The binder covers a face of a cold-shock protein from Alphaproteobacteria where β-strands expose a cluster of phenylalanines, bordered by loops rich in charged side chains.

The target sequence is: MRQTGTVKFFNNEKGFGFIAPDDGSNDVFVHVSALERSGMSSLVEGARVTFDTEPDKRGKGPKAVDLQPAK

The starting binder is an antibody Fv: VH: QVQLVQSGAEVKKPGASVKVSCKASGYTFTSYPIHWVRQAPGQGLEWIGYIIPKYNYAYYNQKFKNRVTMTRDTSTSTAYMELSRLRSEDTAVYYCARDIDGISGPGNAMGIWGQGTTLTVSS VL: DIQMTQSPSSLSASVGDRVTITCKASQSVNRLGKDRLNWYQQKPGKAPKLLIYAASTLQSGVPSRFSGSGSGTDFTLTISPVQAEDFATYYCQQGVSEPSTFGAGTKLELK

Folding the sequences together gives this model.
């Protein structure tokens, strides 16, 4: 499902971060590999993004994919 | 004093599951990832994955795909690792270890280790 | 995955010796200008103990006779002078890429 949210943080050194969805649902994990596949190099705390979520087969929570900047 | 105390030794049959606990004290449990590492008898160290307690999010080594689950209970400051469909090659000492830096810090070094939990899997 | 190759697999030394242990990564372990290469000491029946992180930074409480050097893919742990309590197995580990991986270990034995 496509969502809009705000980057809560992104740790470049650890290669992951979390996005807070606008609808108040649980924070969504984002791995640096998803940024790379989306043509992005990093995320800035407070930045607005749109993204899809999918099950993370390596983890137990949903992960963000197909990220794009938003207003 | 920062400390990780693990649950006691386990003996299991092939096909069973085991759940190892790791109780943290002396620091803010939710601020640091917890890694799980195992060591088979006479062998080196093998990374299993980590959990981020604040977000209840675990990241697993692909080798343990579909057999490992990491959870935690923030009210007791305890991390858990469950390994299912046990095989004899899962016989090992299982360690939990705290990341040296918090979720915002620079590294993935393991600065504080639990004492280890011995798992024996035998028919 | 990044493979970590340690050498030697074992060595013998006397108290007072200078000992070097090498670790080679199959890919660079540098991210954002820092080498994510860590060294651990393990004694029989005990958990590993962190000695060095970020290639050369000494963990708190670790004696200064331990030092780390190297960059990119090639790293060295040096113990000088070796003390009686240093006979143990030493592991390198990369913390740059998942899965985190360890070298096979180097056993330091009393000659």

All structures and binding effects described here are computed, and none has been measured. Numbering runs sequentially along each chain; binder residues carry VH or VL, and unmarked residues belong to the target. Each round is compared with the reference, the best design so far.

Round 1 makes the swap VH S104Y in CDR-H3, where serine only grazes Asn11. Predicted affinity increases, and the variant becomes the reference. The tyrosine rests against Phe9 while its backbone hydrogen-bonds to Asn11, so the gain probably comes from covering more of an exposed ring.

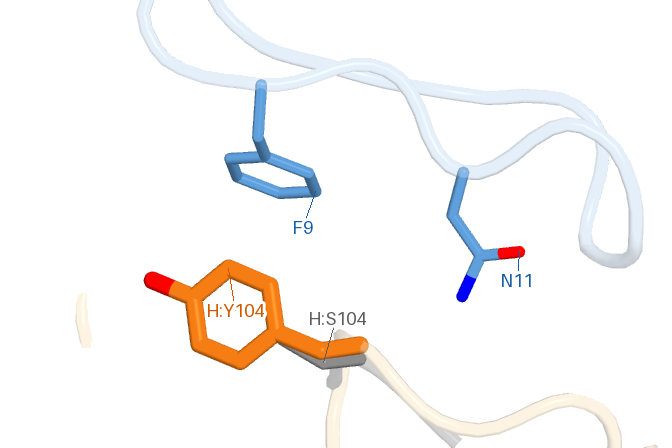
VH S104Y beside Phe9 and Asn11, with the old side chain gray, the new one orange and target residues blue. In every panel, a dashed line is a polar contact in that particular model; the text counts only contacts that most of the models share.

In CDR-H2, VH Tyr55 lies against Phe9, Phe18 and Asp27. Round 2 tries VH Y55I, which comes out far behind in the prediction. The isoleucine cannot be placed reliably, but a shorter, branched side chain plausibly fails to span these residues.

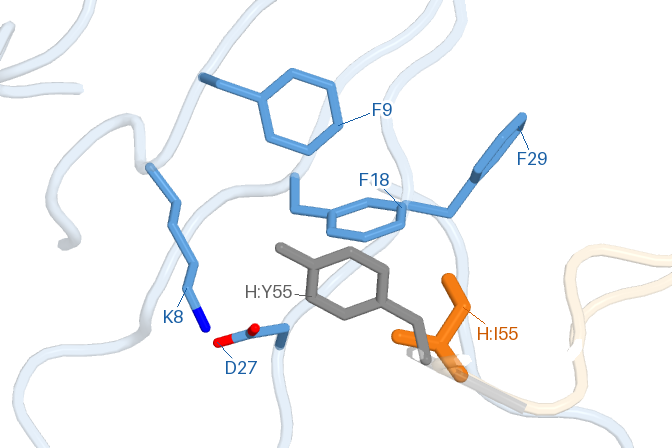
VH Y55I near Phe9, Phe18 and Asp27.

Round 3 combines VH I103R+Y104G, replacing neighbours that both touch Phe9 and bond to Asn11 through their backbones. Predicted affinity decreases sharply, and no dependable pose emerges. Loss of nonpolar cover over Phe9 is a likely cause, though the swaps cannot be judged separately.

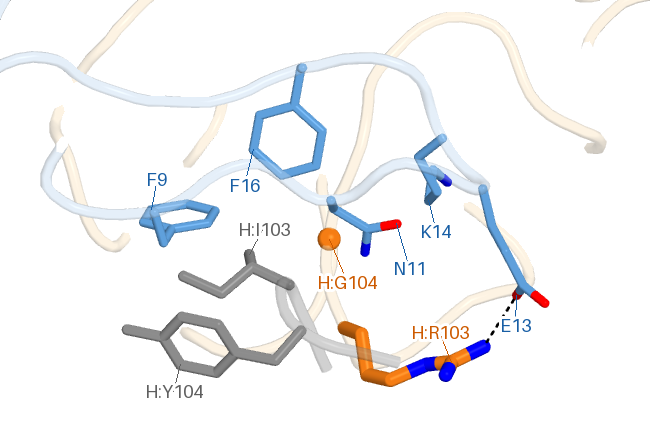
VH I103R+Y104G with Phe9, Asn11, Lys14 and Phe16.

Round 4 changes only the isoleucine lying on Phe9, with VH I103E. Predicted affinity is lower. The new contacts are uncertain, but glutamate is costly to strip of water and probably suits this aromatic surface poorly, even with Lys14 nearby.

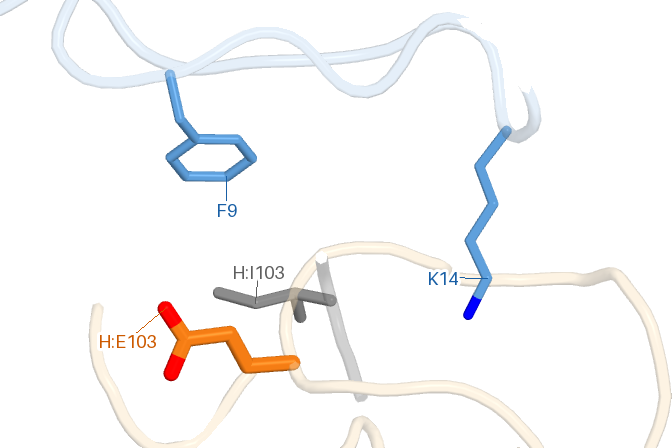
VH I103E near Phe9 and Lys14.

Round 5 tests VH Y57R+G107Y. The CDR-H2 tyrosine contacts Phe18, Phe29, Lys60 and Gly61 and hydrogen-bonds to Asp56; the CDR-H3 glycine bonds through its backbone to Lys14. The pair comes out well behind in the prediction, with its placement unresolved. Losing the ring, crowding the glycine's site, or both could be responsible.

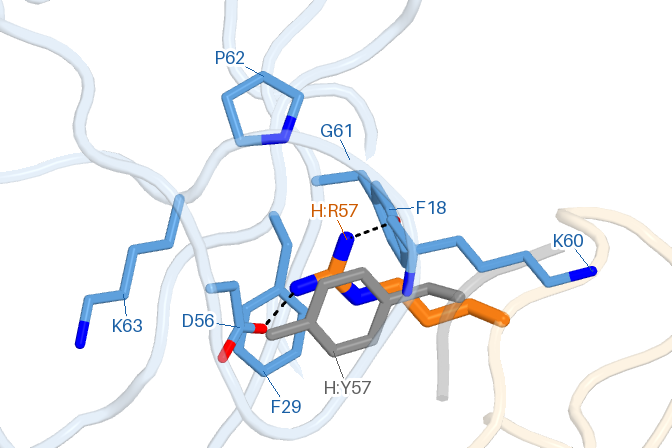
VH Y57R among Phe18, Phe29, Asp56 and Lys60.

In round 6, VH Y104K replaces the tyrosine resting on Phe9. Predicted affinity is essentially unchanged, so the reference stays. Lysine keeps the Phe9 contact and the backbone bond to Asn11, and adds a salt bridge to Glu45 without net benefit. Its long hydrocarbon stem apparently can stand in for a ring here.

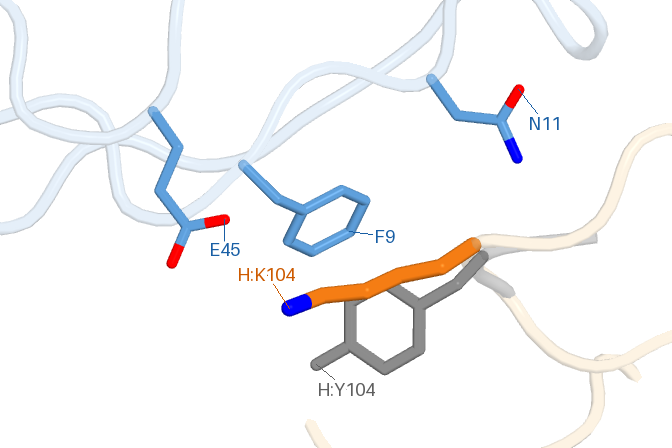
VH Y104K with Phe9, Asn11 and Glu45.

Round 7, VH Y57F, removes the hydroxyl from the tyrosine bonded to Asp56. The variant comes out about level in the prediction and is not adopted. Phenylalanine loses Asp56 but still meets Phe18, Phe29, Lys60 and Gly61, suggesting that the ring matters more than the hydrogen bond.

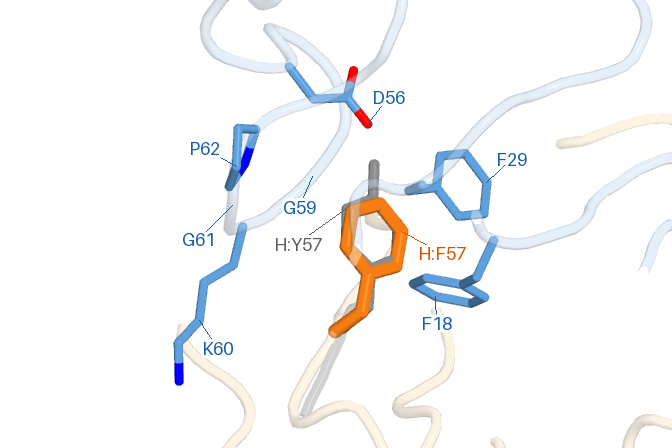
VH Y57F among Phe18, Phe29, Asp56 and Gly61.

Round 8 makes VL R31S in CDR-L1, where arginine hydrogen-bonds to the backbone of Asn12. Predicted affinity decreases. The modelled arrangement is too uncertain to assign contacts, although serine is presumably too short to make the same bond.

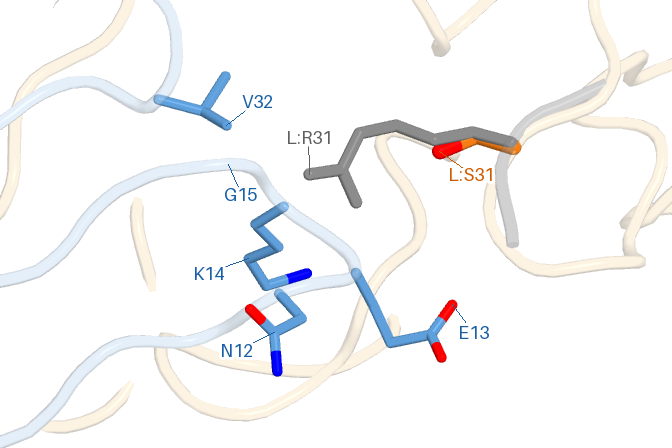
VL R31S, overlaid on the reference pose, near Asn12, Glu13 and Lys14.

Round 9 makes VH P33E in CDR-H1, where proline has no consistent contact with the target. Predicted affinity is much higher, and this design becomes the reference. The glutamate forms a salt bridge with Lys14, a residue that VH Asp99 also pairs with. Extra negative charge around that lysine likely explains the gain, perhaps helped by a new bridge from VL Lys34 to Glu13.

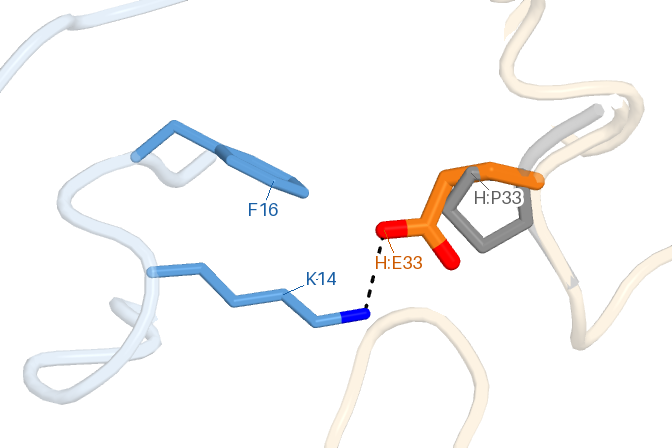
VH P33E beside Lys14 and Phe16.

Round 10 pairs VH N56Q + VL E98Y. The asparagine hydrogen-bonds to Lys60, and the CDR-L3 glutamate brushes His31. This variant comes out behind in the prediction. Glutamine hardly reaches Lys60, tyrosine finds no lasting partner, and VH Tyr59 loses Phe29. The missing hydrogen bond may contribute, but neither swap is tested alone.

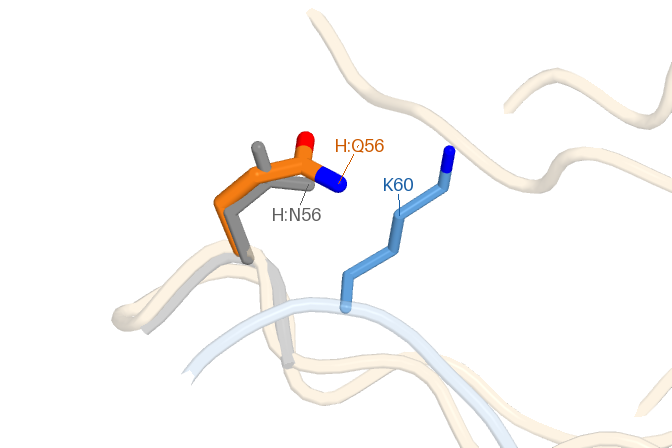
VH N56Q next to Lys60.

Round 11 tries VH I103Y+Y104G. Both old residues touch Phe9, and the isoleucine also meets Phe16 and bonds through its backbone to Asn11. Predicted affinity is far lower. The new tyrosine keeps only Phe9, while glycine merely skims Asn11. Moving the ring one position along evidently cannot replace the fit of the original pair.

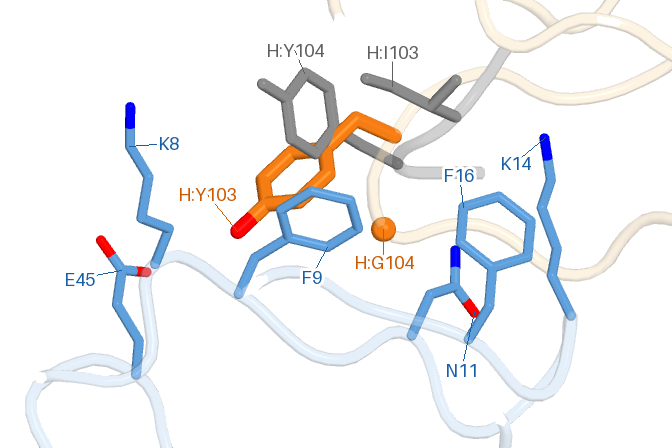
VH I103Y+Y104G with Phe9, Asn11 and Phe16.

Round 12 introduces VH N108S + VL P99S. The CDR-H3 asparagine lies against Lys14, whereas the CDR-L3 proline has no regular partner. Predicted affinity increases, and both swaps enter the reference. VH Ser108 scarcely touches Lys14, but VL Ser99 hydrogen-bonds to Arg58, which also gains a salt bridge from VL Asp1. A better hold on Arg58 may outweigh packing lost elsewhere, though the credit belongs to the pair.

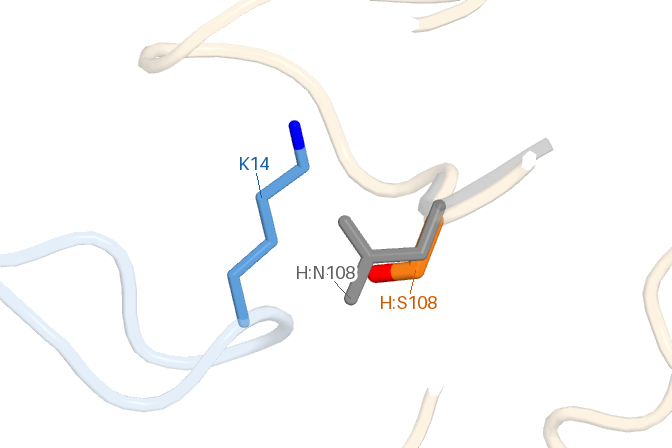
VH N108S next to Lys14.

In round 13, VH I103L exchanges the isoleucine on Phe9 and Phe16 for its isomer. Predicted affinity decreases steeply. Leucine retains Phe16 and the backbone bond to Asn11 but loses Phe9. Since size and hydrophobicity are nearly the same, the position of the branch seems to matter.

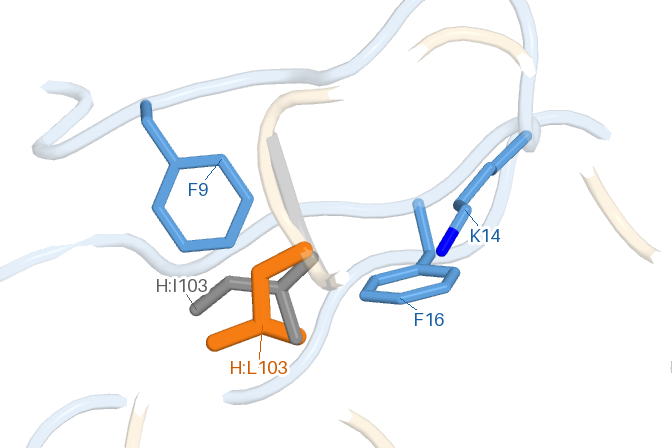
VH I103L with Phe9, Lys14 and Phe16.

VL Arg36, in CDR-L1, holds Glu13 by a salt bridge and a hydrogen bond to its backbone. Round 14 tests VL R36Y, and predicted affinity is lower. Tyrosine preserves the hydrogen bond but not the bridge, which points to the value of positive charge here.

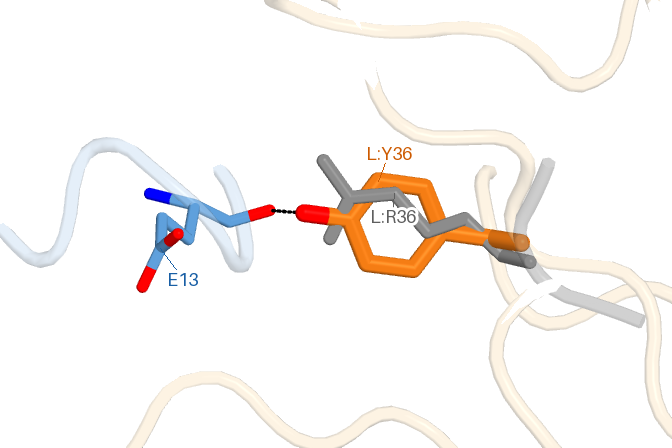
VL R36Y beside Glu13.

Round 15 joins VH Y55F + VL R36S, altering the tyrosine on Phe9, Phe18 and Asp27 and the arginine on Glu13. The combination comes out behind in the prediction. Phenylalanine keeps the same neighbours, while serine loses touch with the target and VL Lys34 also loses its bridge to Glu13. Weaker charge pairing is the likelier cause, but a role for the hydroxyl is not excluded.

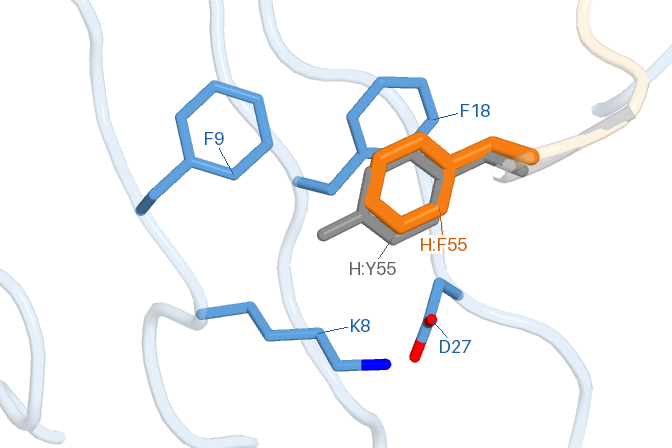
VH Y55F near Phe9, Phe18 and Asp27.

Round 16, VH P106H + VL R36N, replaces a CDR-H3 proline that leans on Glu13 and the arginine paired with it. Predicted affinity is much lower. Histidine touches and hydrogen-bonds to Glu13, but asparagine makes no stable contact, and VL Ser99 loses its bond to Arg58. The new hydrogen bond appears unable to offset these losses; removing proline may also loosen the loop.

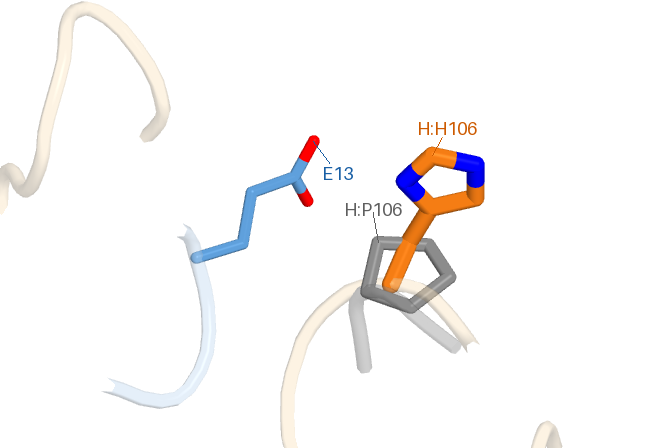
VH P106H beside Glu13.

Round 17 restores two starting residues with VH Y104S+S108N, where tyrosine covers Phe9 and serine lightly touches Lys14. Predicted affinity decreases. Asparagine regains its packing against Lys14, but VH Ser104 leaves Phe9 and only grazes Asn11. Together with round 1, this suggests that the Phe9 contact is worth keeping.

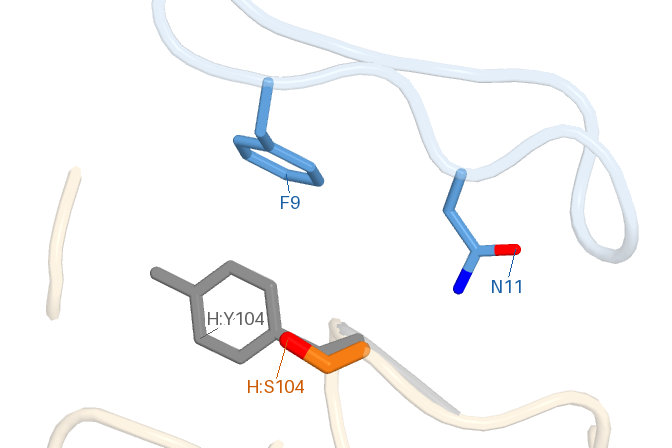
VH Y104S with Phe9 and Asn11.

Round 18 applies VH E33F to the glutamate paired with Lys14. The variant comes out behind in the prediction. Phenylalanine settles against Lys14 and Phe16, but the salt bridge is gone and VH Ile103 loses Phe9. Added nonpolar contact seems a poor trade for the matched charge.

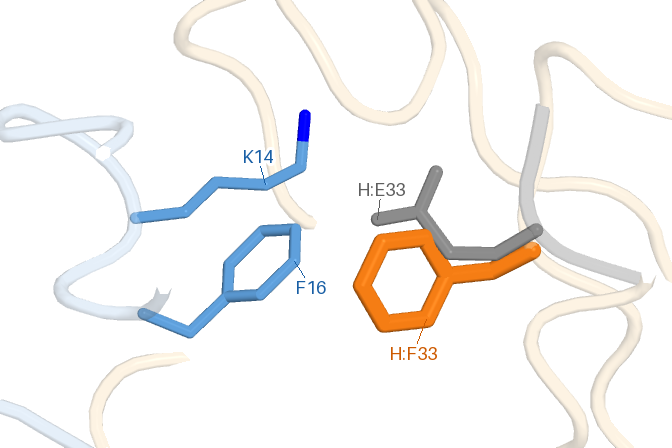
VH E33F beside Lys14 and Phe16.

The best design overall is the reference from round 12, carrying VH P33E+S104Y+N108S and VL P99S. Its predicted affinity is far higher than that of the start, and its interface is modelled with confidence.

Its sequence is: VH: QVQLVQSGAEVKKPGASVKVSCKASGYTFTSYEIHWVRQAPGQGLEWIGYIIPKYNYAYYNQKFKNRVTMTRDTSTSTAYMELSRLRSEDTAVYYCARDIDGIYGPGSAMGIWGQGTTLTVSS VL: DIQMTQSPSSLSASVGDRVTITCKASQSVNRLGKDRLNWYQQKPGKAPKLLIYAASTLQSGVPSRFSGSGSGTDFTLTISPVQAEDFATYYCQQGVSESSTFGAGTKLELK

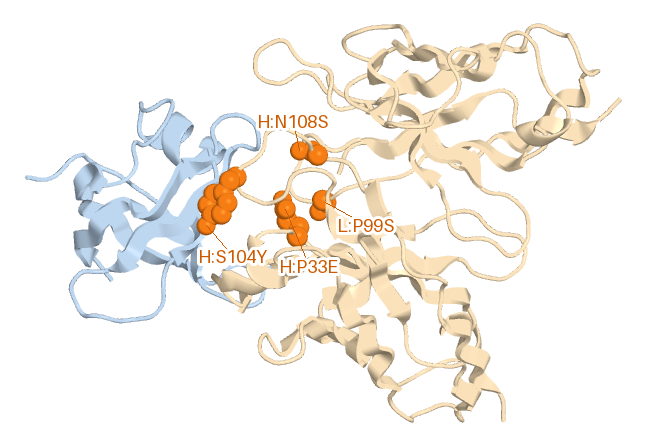
The final complex, with the target pale blue, the binder pale orange and side chains that differ from the start as orange spheres.

Against this target, the predictions favor close cover of the exposed phenylalanines. That means aromatic rings at VH 55, over Phe9 and Phe18, and at VH 57, over Phe18 and Phe29, where the hydroxyl is dispensable. It also means isoleucine at VH 103 against Phe9 and Phe16, and a side chain at VH 104 long enough to reach Phe9, such as tyrosine or lysine.

Around that core, they favor complementary polar groups: glutamate at VH 33 for Lys14, arginine at VL 36 for Glu13, and arginine at VL 31 for the backbone of Asn12. Serines at VH 108 and VL 99 are favored as a pair, the latter bonding to Arg58. The changes to avoid, by these predictions, are removing the CDR-H2 rings, trading the Lys14 or Glu13 salt bridges for neutral contacts, and altering the charge or shape of VH Ile103, even to leucine.